Antibody Fv design against a Catenovulum agarivorans response regulator receiver protein

A glutamate on one of the target's helices sits between opposite charges in the starting complex, with an antibody arginine and an antibody aspartate both close by. The surrounding site is mostly helical and mixes lysines with exposed hydrophobic side chains. The target is a response regulator receiver protein from Catenovulum agarivorans, possibly a single domain of it.

Target sequence: MNILLVDDNASVRGVLAQALETHGYQVTTADNGLAGLNAAKNGCYDFIVTDYKMPIIDGVKLIENITTDLKFPKSKVLLLTTEVSDKAKFIFEKLKINWLAKPVEAAQLLKQLPQVPTPQIA

Starting Fv: VH: QVQLVESGGGVVQPGRSLRLSCAASGFTLEYDDMHWVRQAPGKGLEWVAIIYPFGFPKYYADSVKGRFTISRDNSKNTLHLQMNSLRAEDTAIYYCARNLFDPPFEDDDEDDTVWGQGTTVTVSS VL: QSVLTQPPSVSEAPRQRVTISCSGSSSILGSNNVNWYQQFPGKAPKLLIYYDELRQSGVSDRFSGSKSGTSASLAISGLQSEDEAYYYCAAGDRSRHRVVFGGGTKLTVL

Co-folded model of the target and the binder:
Amino acid sequence: MNILLVDDNASVRGVLAQALETHGYQVTTADNGLAGLNAAKNGCYDFIVTDYKMPIIDGVKLIENITTDLKFPKSKVLLLTTEVSDKAKFIFEKLKINWLAKPVEAAQLLKQLPQVPTPQIA
Amino acid sequence: QVQLVESGGGVVQPGRSLRLSCAASGFTLEYDDMHWVRQAPGKGLEWVAIIYPFGFPKYYADSVKGRFTISRDNSKNTLHLQMNSLRAEDTAIYYCARNLFDPPFEDDDEDDTVWGQGTTVTVSS
Amino acid sequence: QSVLTQPPSVSEAPRQRVTISCSGSSSILGSNNVNWYQQFPGKAPKLLIYYDELRQSGVSDRFSGSKSGTSASLAISGLQSEDEAYYYCAAGDRSRHRVVFGGGTKLTVL
């Protein structure tokens, strides 16, 4: 299970990546939206988690480009956002973007991801 | 502060070519969906072409497919439309525009949908 | 004609309310958000409404948008002579990589 994690905050990115890796996910990180877009173009991922407010390309623009250009399904993308105004929520709904409010606990994030298959034991 | 300025229009005979340019200021053109839209005299708006950010996927209206090519010069922050095999029905004002899909919703006017003032192309014999 | 259908013209007296309709198929209008543009003669179009019903910064609250099923509407209340213009609905169809415009509606303020 390969996850792309895009967040420009090194502390948040590190904590979330470690939590995901501890639970059996393979994590690739990017520290800005352009790096995230390039990673998505050059790799194969099962799920993408992105921060909203980032320099160069914000998380919404990132999602719209990867889901249009790369045909990546929006059901496999999650936006992490401190922006939770009624206007923002309305727009996320219109764009069909799944989101979680920051600050995000690792347990909340894990509930949104596809479960890592349990190894088959003979 | 955000501005688009088209140029390159003119009067040409059918079968000839023209190249339109659109100079962008106040934003980086490479990061946005960029479009050409045209309007024939006395008629409505007709979408012509799009170029997506970075990956350079390009798409065209059926009426221009195979004859027109949209392109971007990131070093000069300019958008182009190469128009070959021009026909009388291509006569129109040509606008460049950004973010015609779902526009960004930040409160900064610099991220809004923006249109140029247009450049006129006349194709007549 | 246009994939999105608008009446060619509407007219109404000053200070009254007018509604401009925009209809299309469920695959175009139902599946995509609608923008509305205002265009004065000799000028470029200007965005009024986006995401079906949000007003662009600087647009008067006399303008409102709505969408239900395969029909979208632009309403203008308190009509003023400076509202005389052409109005276009548009749907940005990202899945088909195109923008579809309505045919435009000429608003006359009587």

All structures here are computed, and every statement about binding is a prediction drawn from the modelled interface rather than a measurement. Residues are numbered sequentially along each chain, not by an antibody scheme. Each step makes one replacement in the parent sequence, meaning the best design so far, and is compared with it.

At the start, heavy Asp32 forms a salt bridge with target Lys61, and heavy Tyr31 hydrogen-bonds to that lysine through the backbone. Heavy Phe54 lies against target Leu34, Leu37 and Ile57. The light chain's CDR-L2 covers target Lys87, Phe90, Ile91, Lys94 and Leu95, with light Asp52 pairing with Lys94.

Step 1. Changing heavy aspartate 33 to histidine is expected to weaken binding. The aspartate, in CDR-H1, has no steady contact with the target, and the histidine variant yields no reliable pose, so contacts cannot explain the loss. The parent sequence stays.

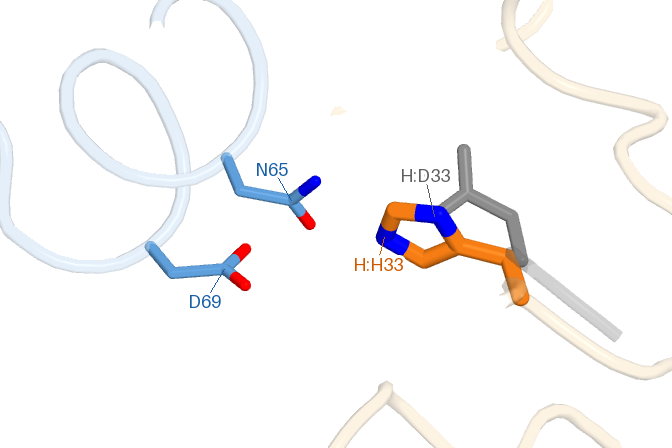
Heavy aspartate 33 to histidine near target Asn65 and Asp69, with the old side chain in gray, the new one in orange and target residues in blue. Each close-up shows one of several predicted models, with close polar atoms joined by dashes; some don't hold up in repeat predictions, and the text doesn't count them.

Step 2. Heavy aspartate 33 to tyrosine is flagged as probably neutral for predicted affinity. The longer side chain reaches target Glu64 and Asn65 but only grazes them, apparently too lightly to matter. Asp33 is retained.

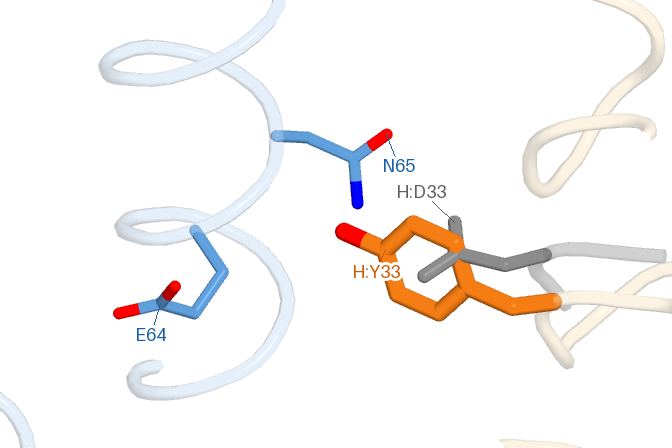
Heavy aspartate 33 to tyrosine, with target Glu64 and Asn65.

Step 3. With heavy phenylalanine 105 to isoleucine, the modelled interaction is essentially unaffected. Both side chains at this CDR-H3 position rest against target Tyr52, Ala88 and Ile91, which suggests that this patch does not need an aromatic ring. The parent sequence keeps Phe105.

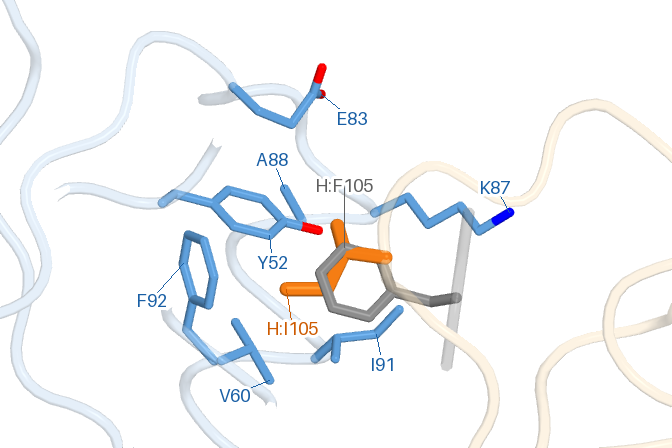
Heavy phenylalanine 105 to isoleucine, with target residues including Tyr52, Ala88 and Ile91.

Step 4. Per the model, light arginine 94 to glycine moves binding downward. The CDR-L3 arginine forms a salt bridge with target Glu64, and with glycine the complex has no dependable pose. Losing the charge pair is a plausible cause, although glycine may also loosen the loop. Arg94 stays.

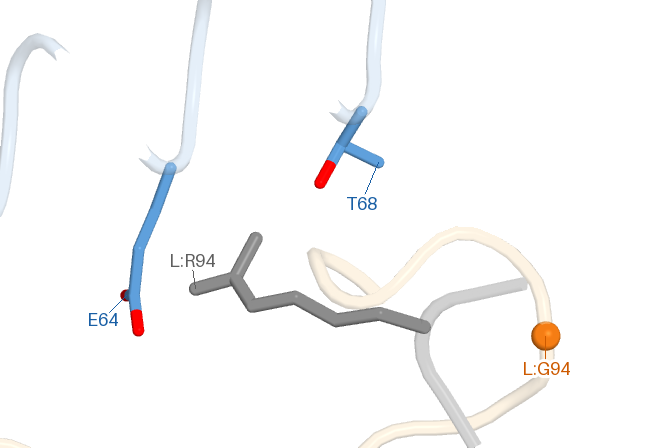
Light arginine 94 to glycine, with target Glu64 and Thr68.

Step 5. After light tyrosine 51 to leucine, the Fv is predicted to bind more tightly. The CDR-L2 tyrosine lies on target Ile91 and Leu95, whereas the leucine in this model holds only Ile91, and heavy Asp102 also loses contact with Leu95. Added contact therefore does not explain the gain. A compact aliphatic side chain may simply fit this hydrophobic helix face better than a phenol ring. Leu51 enters the parent sequence.

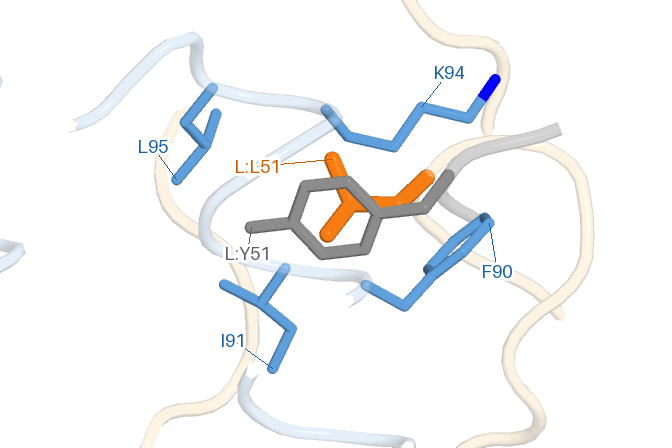
Light tyrosine 51 to leucine, with target Phe90, Ile91, Lys94 and Leu95.

Step 6. Changing heavy proline 53 to isoleucine is expected to improve binding. The CDR-H2 proline sits against target Asn65, and isoleucine keeps that contact while extending to Leu37. Nearby, heavy Phe54 leaves target Ile57 and heavy Phe56 leaves Leu37. The isoleucine seems to take over a share of the hydrophobic surface, though removing proline could also let the backbone adjust. Ile53 is carried forward alongside light Leu51.

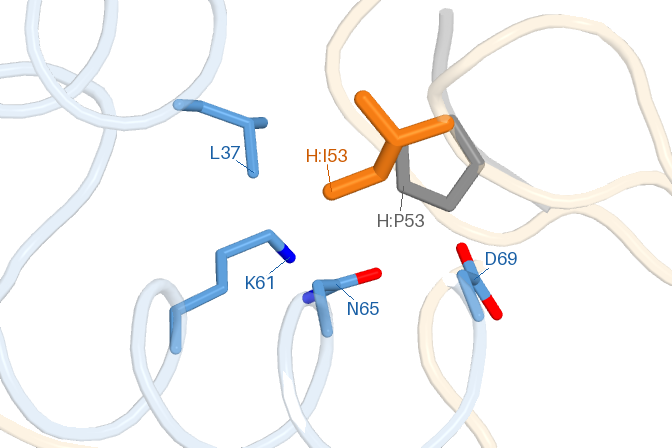
Heavy proline 53 to isoleucine, with target Leu37, Lys61, Asn65 and Asp69.

Step 7. Heavy phenylalanine 105 to isoleucine, now on the updated parent sequence, is flagged as making little difference to predicted affinity. Here the phenylalanine rests only on target Tyr52, and the isoleucine merely brushes Ile56 and Asp58. Giving up the Tyr52 contact appears to cost little. The replacement is not adopted.

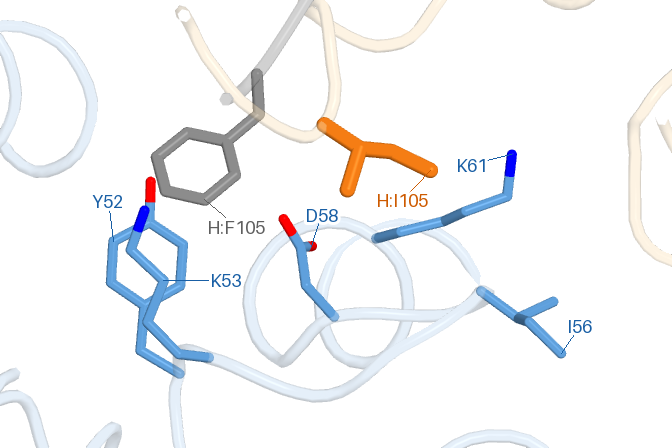
Heavy phenylalanine 105 to isoleucine, with target residues including Tyr52, Ile56 and Asp58.

Step 8. The predicted interaction between the target and the heavy phenylalanine 105 to tyrosine variant is about the same as before. The tyrosine trades packing on target Tyr52 for a glancing contact with Lys61. Shifting contacts with an unchanged outcome suggest that this position contributes little. Phe105 remains.

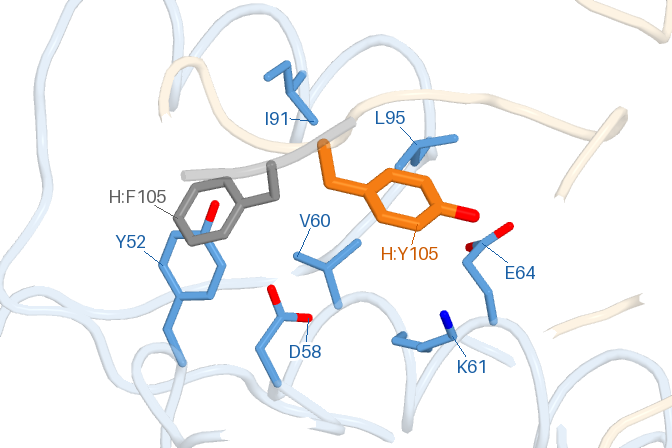
Heavy phenylalanine 105 to tyrosine, with target residues including Tyr52 and Lys61.

Step 9. In the model, binding after heavy isoleucine 53 to tyrosine falls below that of the parent sequence. Tyrosine keeps target Leu37 and Asn65, adds Ile57 and Lys61, and hydrogen-bonds to Asn65, while heavy Phe54 regains Ile57. However, heavy Tyr31 comes off target Leu34, light Leu54 comes off Ile91, and heavy Asp102 moves away from Glu64. Changes across both chains suggest that the large ring shifts the whole Fv, at a cost its local contacts do not repay. Ile53 stays.

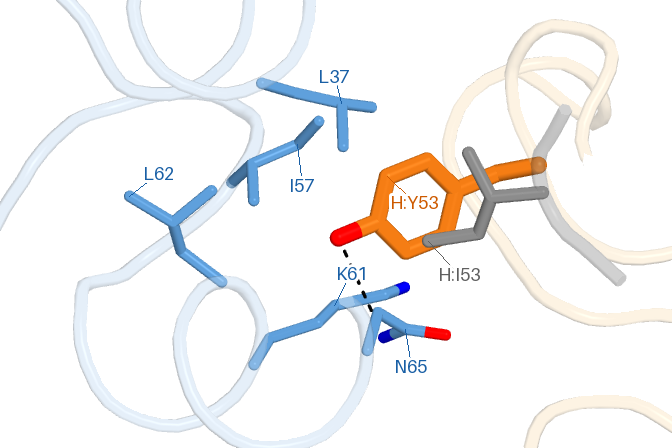
Heavy isoleucine 53 to tyrosine, with target Leu37, Ile57, Lys61, Leu62 and Asn65.

Step 10. After light leucine 51 to histidine, the Fv is predicted to bind much more loosely. In the current parent sequence, the leucine lies against target Ile91 and Lys94. The histidine variant has no trustworthy pose to inspect, but a polar ring is plausibly a poor partner for this nonpolar surface. Leu51 is retained.

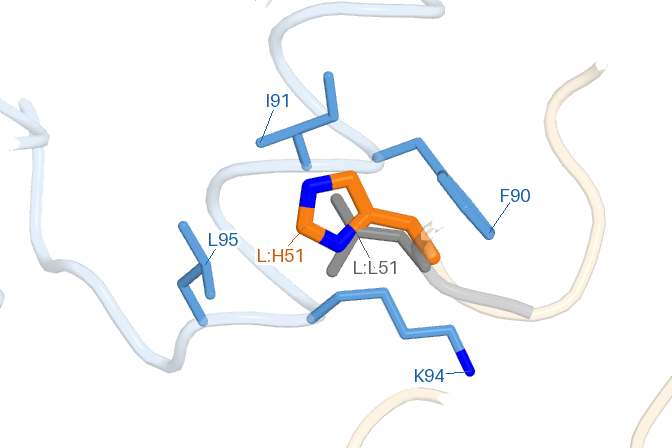
Light leucine 51 to histidine, with target Phe90, Ile91, Lys94 and Leu95.

Step 11. Changing light leucine 51 to arginine is expected to weaken binding sharply. The leucine's packing on target Ile91 and Lys94 again gives way to an uncertain pose. Arginine would bring a positive charge beside the lysine, and the tyrosine, histidine and arginine results together suggest a preference for a purely nonpolar side chain of moderate size. The parent sequence is unchanged.

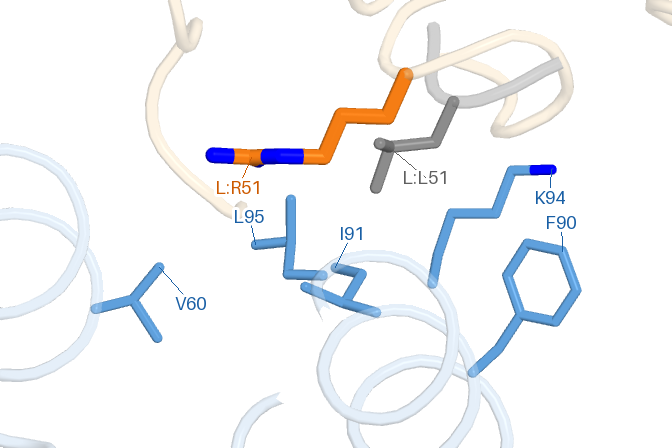
Light leucine 51 to arginine, with target residues including Ile91, Lys94 and Leu95.

Step 12. Heavy tyrosine 52 to tryptophan is flagged as leaving predicted affinity roughly where it is. The CDR-H2 tyrosine rests on target Asp69, and the indole covers Thr68 as well. Extra coverage of this polar surface seems to bring little, and the heavy chain keeps its tyrosine.

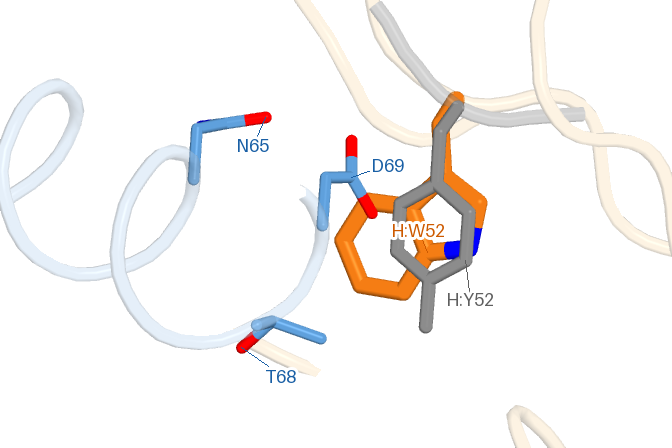
Heavy tyrosine 52 to tryptophan, with target Asn65, Thr68 and Asp69.

Step 13. The modelled interaction benefits from heavy aspartate 102 to leucine. The CDR-H3 aspartate places its negative charge close to target Glu64, whereas leucine packs against that glutamate. Relief of charge repulsion is the likely reason, perhaps helped by the new packing; no other replacement here separates the two. Leu102 joins the parent sequence.

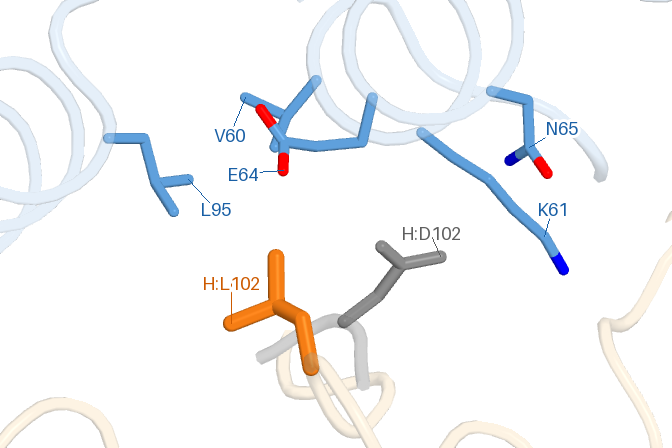
Heavy aspartate 102 to leucine, with target Val60, Lys61, Glu64, Asn65 and Leu95.

Step 14. Per the model, light histidine 97 to asparagine lowers binding. The CDR-L3 histidine only skims target Thr68 and Lys71, and asparagine makes no lasting contact. Elsewhere, heavy Leu102 gains target Leu95 and heavy Phe105 gains Val60, so the contacts account poorly for the decline. His97 stays.

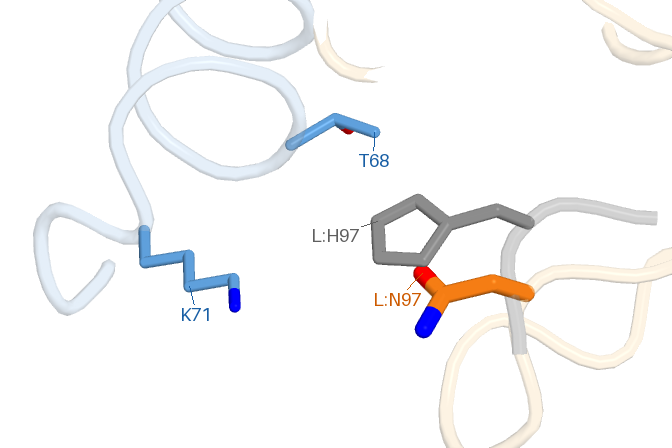
Light histidine 97 to asparagine, with target Thr68 and Lys71.

Step 15. After heavy aspartate 33 to histidine on the current parent sequence, the Fv is predicted to bind more loosely. The aspartate now grazes target Asn65, and histidine both packs against it and hydrogen-bonds to it. Meanwhile, light Asp52 loses its packing on target Lys94, and light Arg94 loses its packing on Glu64. The local gain may come at the expense of the light chain's fit. Asp33 is kept.

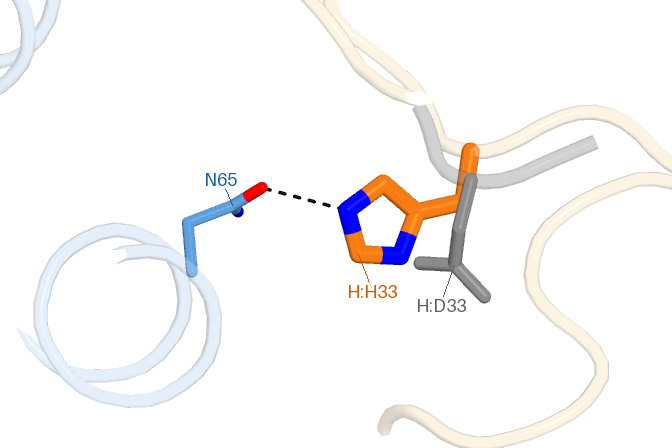
Heavy aspartate 33 to histidine, with target Asn65.

Step 16. Changing heavy aspartate 33 to phenylalanine is expected to weaken binding greatly. The ring turns a faint contact with target Asn65 into full packing, but heavy Tyr31 loses target Leu34, light Leu51 loses Leu95, and light Arg94 again loses its packing on Glu64. The Fv may be displaced, yet bulk alone is an incomplete explanation, since tyrosine is tolerated on the starting sequence in step 2. The replacement is dropped.

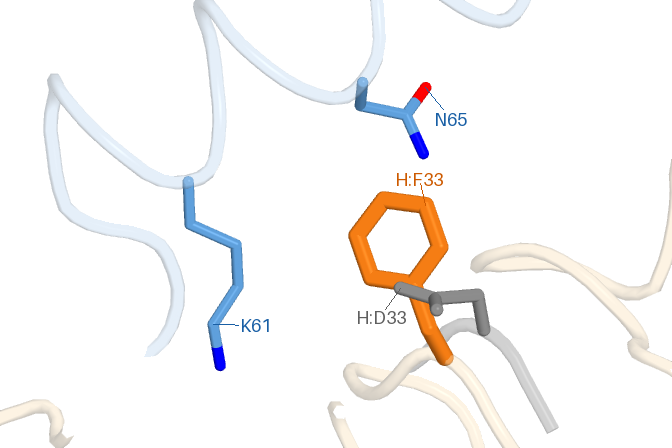
Heavy aspartate 33 to phenylalanine, with target Lys61 and Asn65.

The best design is the one from step 13, combining light tyrosine 51 to leucine, heavy proline 53 to isoleucine and heavy aspartate 102 to leucine. Its predicted binding is far better than that of the starting Fv, and its modelled interface is moderately confident.

Final Fv: VH: QVQLVESGGGVVQPGRSLRLSCAASGFTLEYDDMHWVRQAPGKGLEWVAIIYIFGFPKYYADSVKGRFTISRDNSKNTLHLQMNSLRAEDTAIYYCARNLFLPPFEDDDEDDTVWGQGTTVTVSS VL: QSVLTQPPSVSEAPRQRVTISCSGSSSILGSNNVNWYQQFPGKAPKLLIYLDELRQSGVSDRFSGSKSGTSASLAISGLQSEDEAYYYCAAGDRSRHRVVFGGGTKLTVL

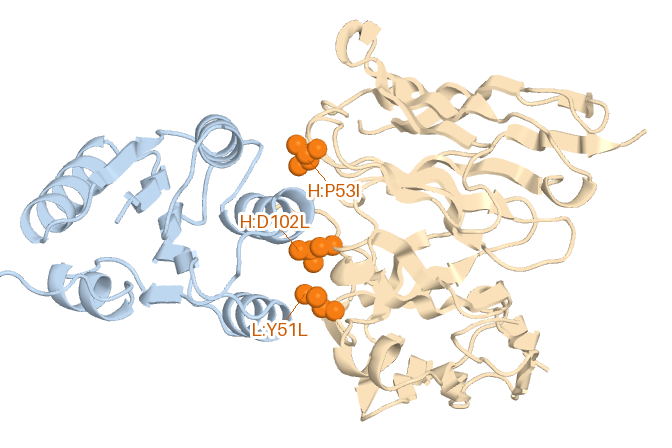
The whole final complex, with the target in pale blue, the Fv in pale orange and the side chains that differ from the start as orange spheres.

For this target, the predictions favor medium-sized aliphatic side chains at three positions: leucine at light 51 against target Ile91, Lys94 and Leu95, isoleucine at heavy 53 against Leu37 and Asn65, and leucine at heavy 102 against Glu64. They also favor arginine at light 94, which in the final model pairs with target Glu64 and hydrogen-bonds to Thr68.

Other contacts persist without being tested by replacement. Heavy Asp32 and light Asp52 supply negative charges for target Lys61 and Lys94. Heavy Tyr31 and Phe54 cover the hydrophobic patch around target Leu34 and Leu37, and light Glu53 and Leu54 lie on Phe90. Heavy 52 accepts either tyrosine or tryptophan, and heavy 105 is indifferent to the replacements tried.

The predictions argue against an acid at heavy 102, polar or positive side chains at light 51, tyrosine at heavy 53, histidine or phenylalanine at heavy 33, glycine at light 94 and asparagine at light 97. They favor keeping both chains seated over adding a local contact or hydrogen bond at target Asn65.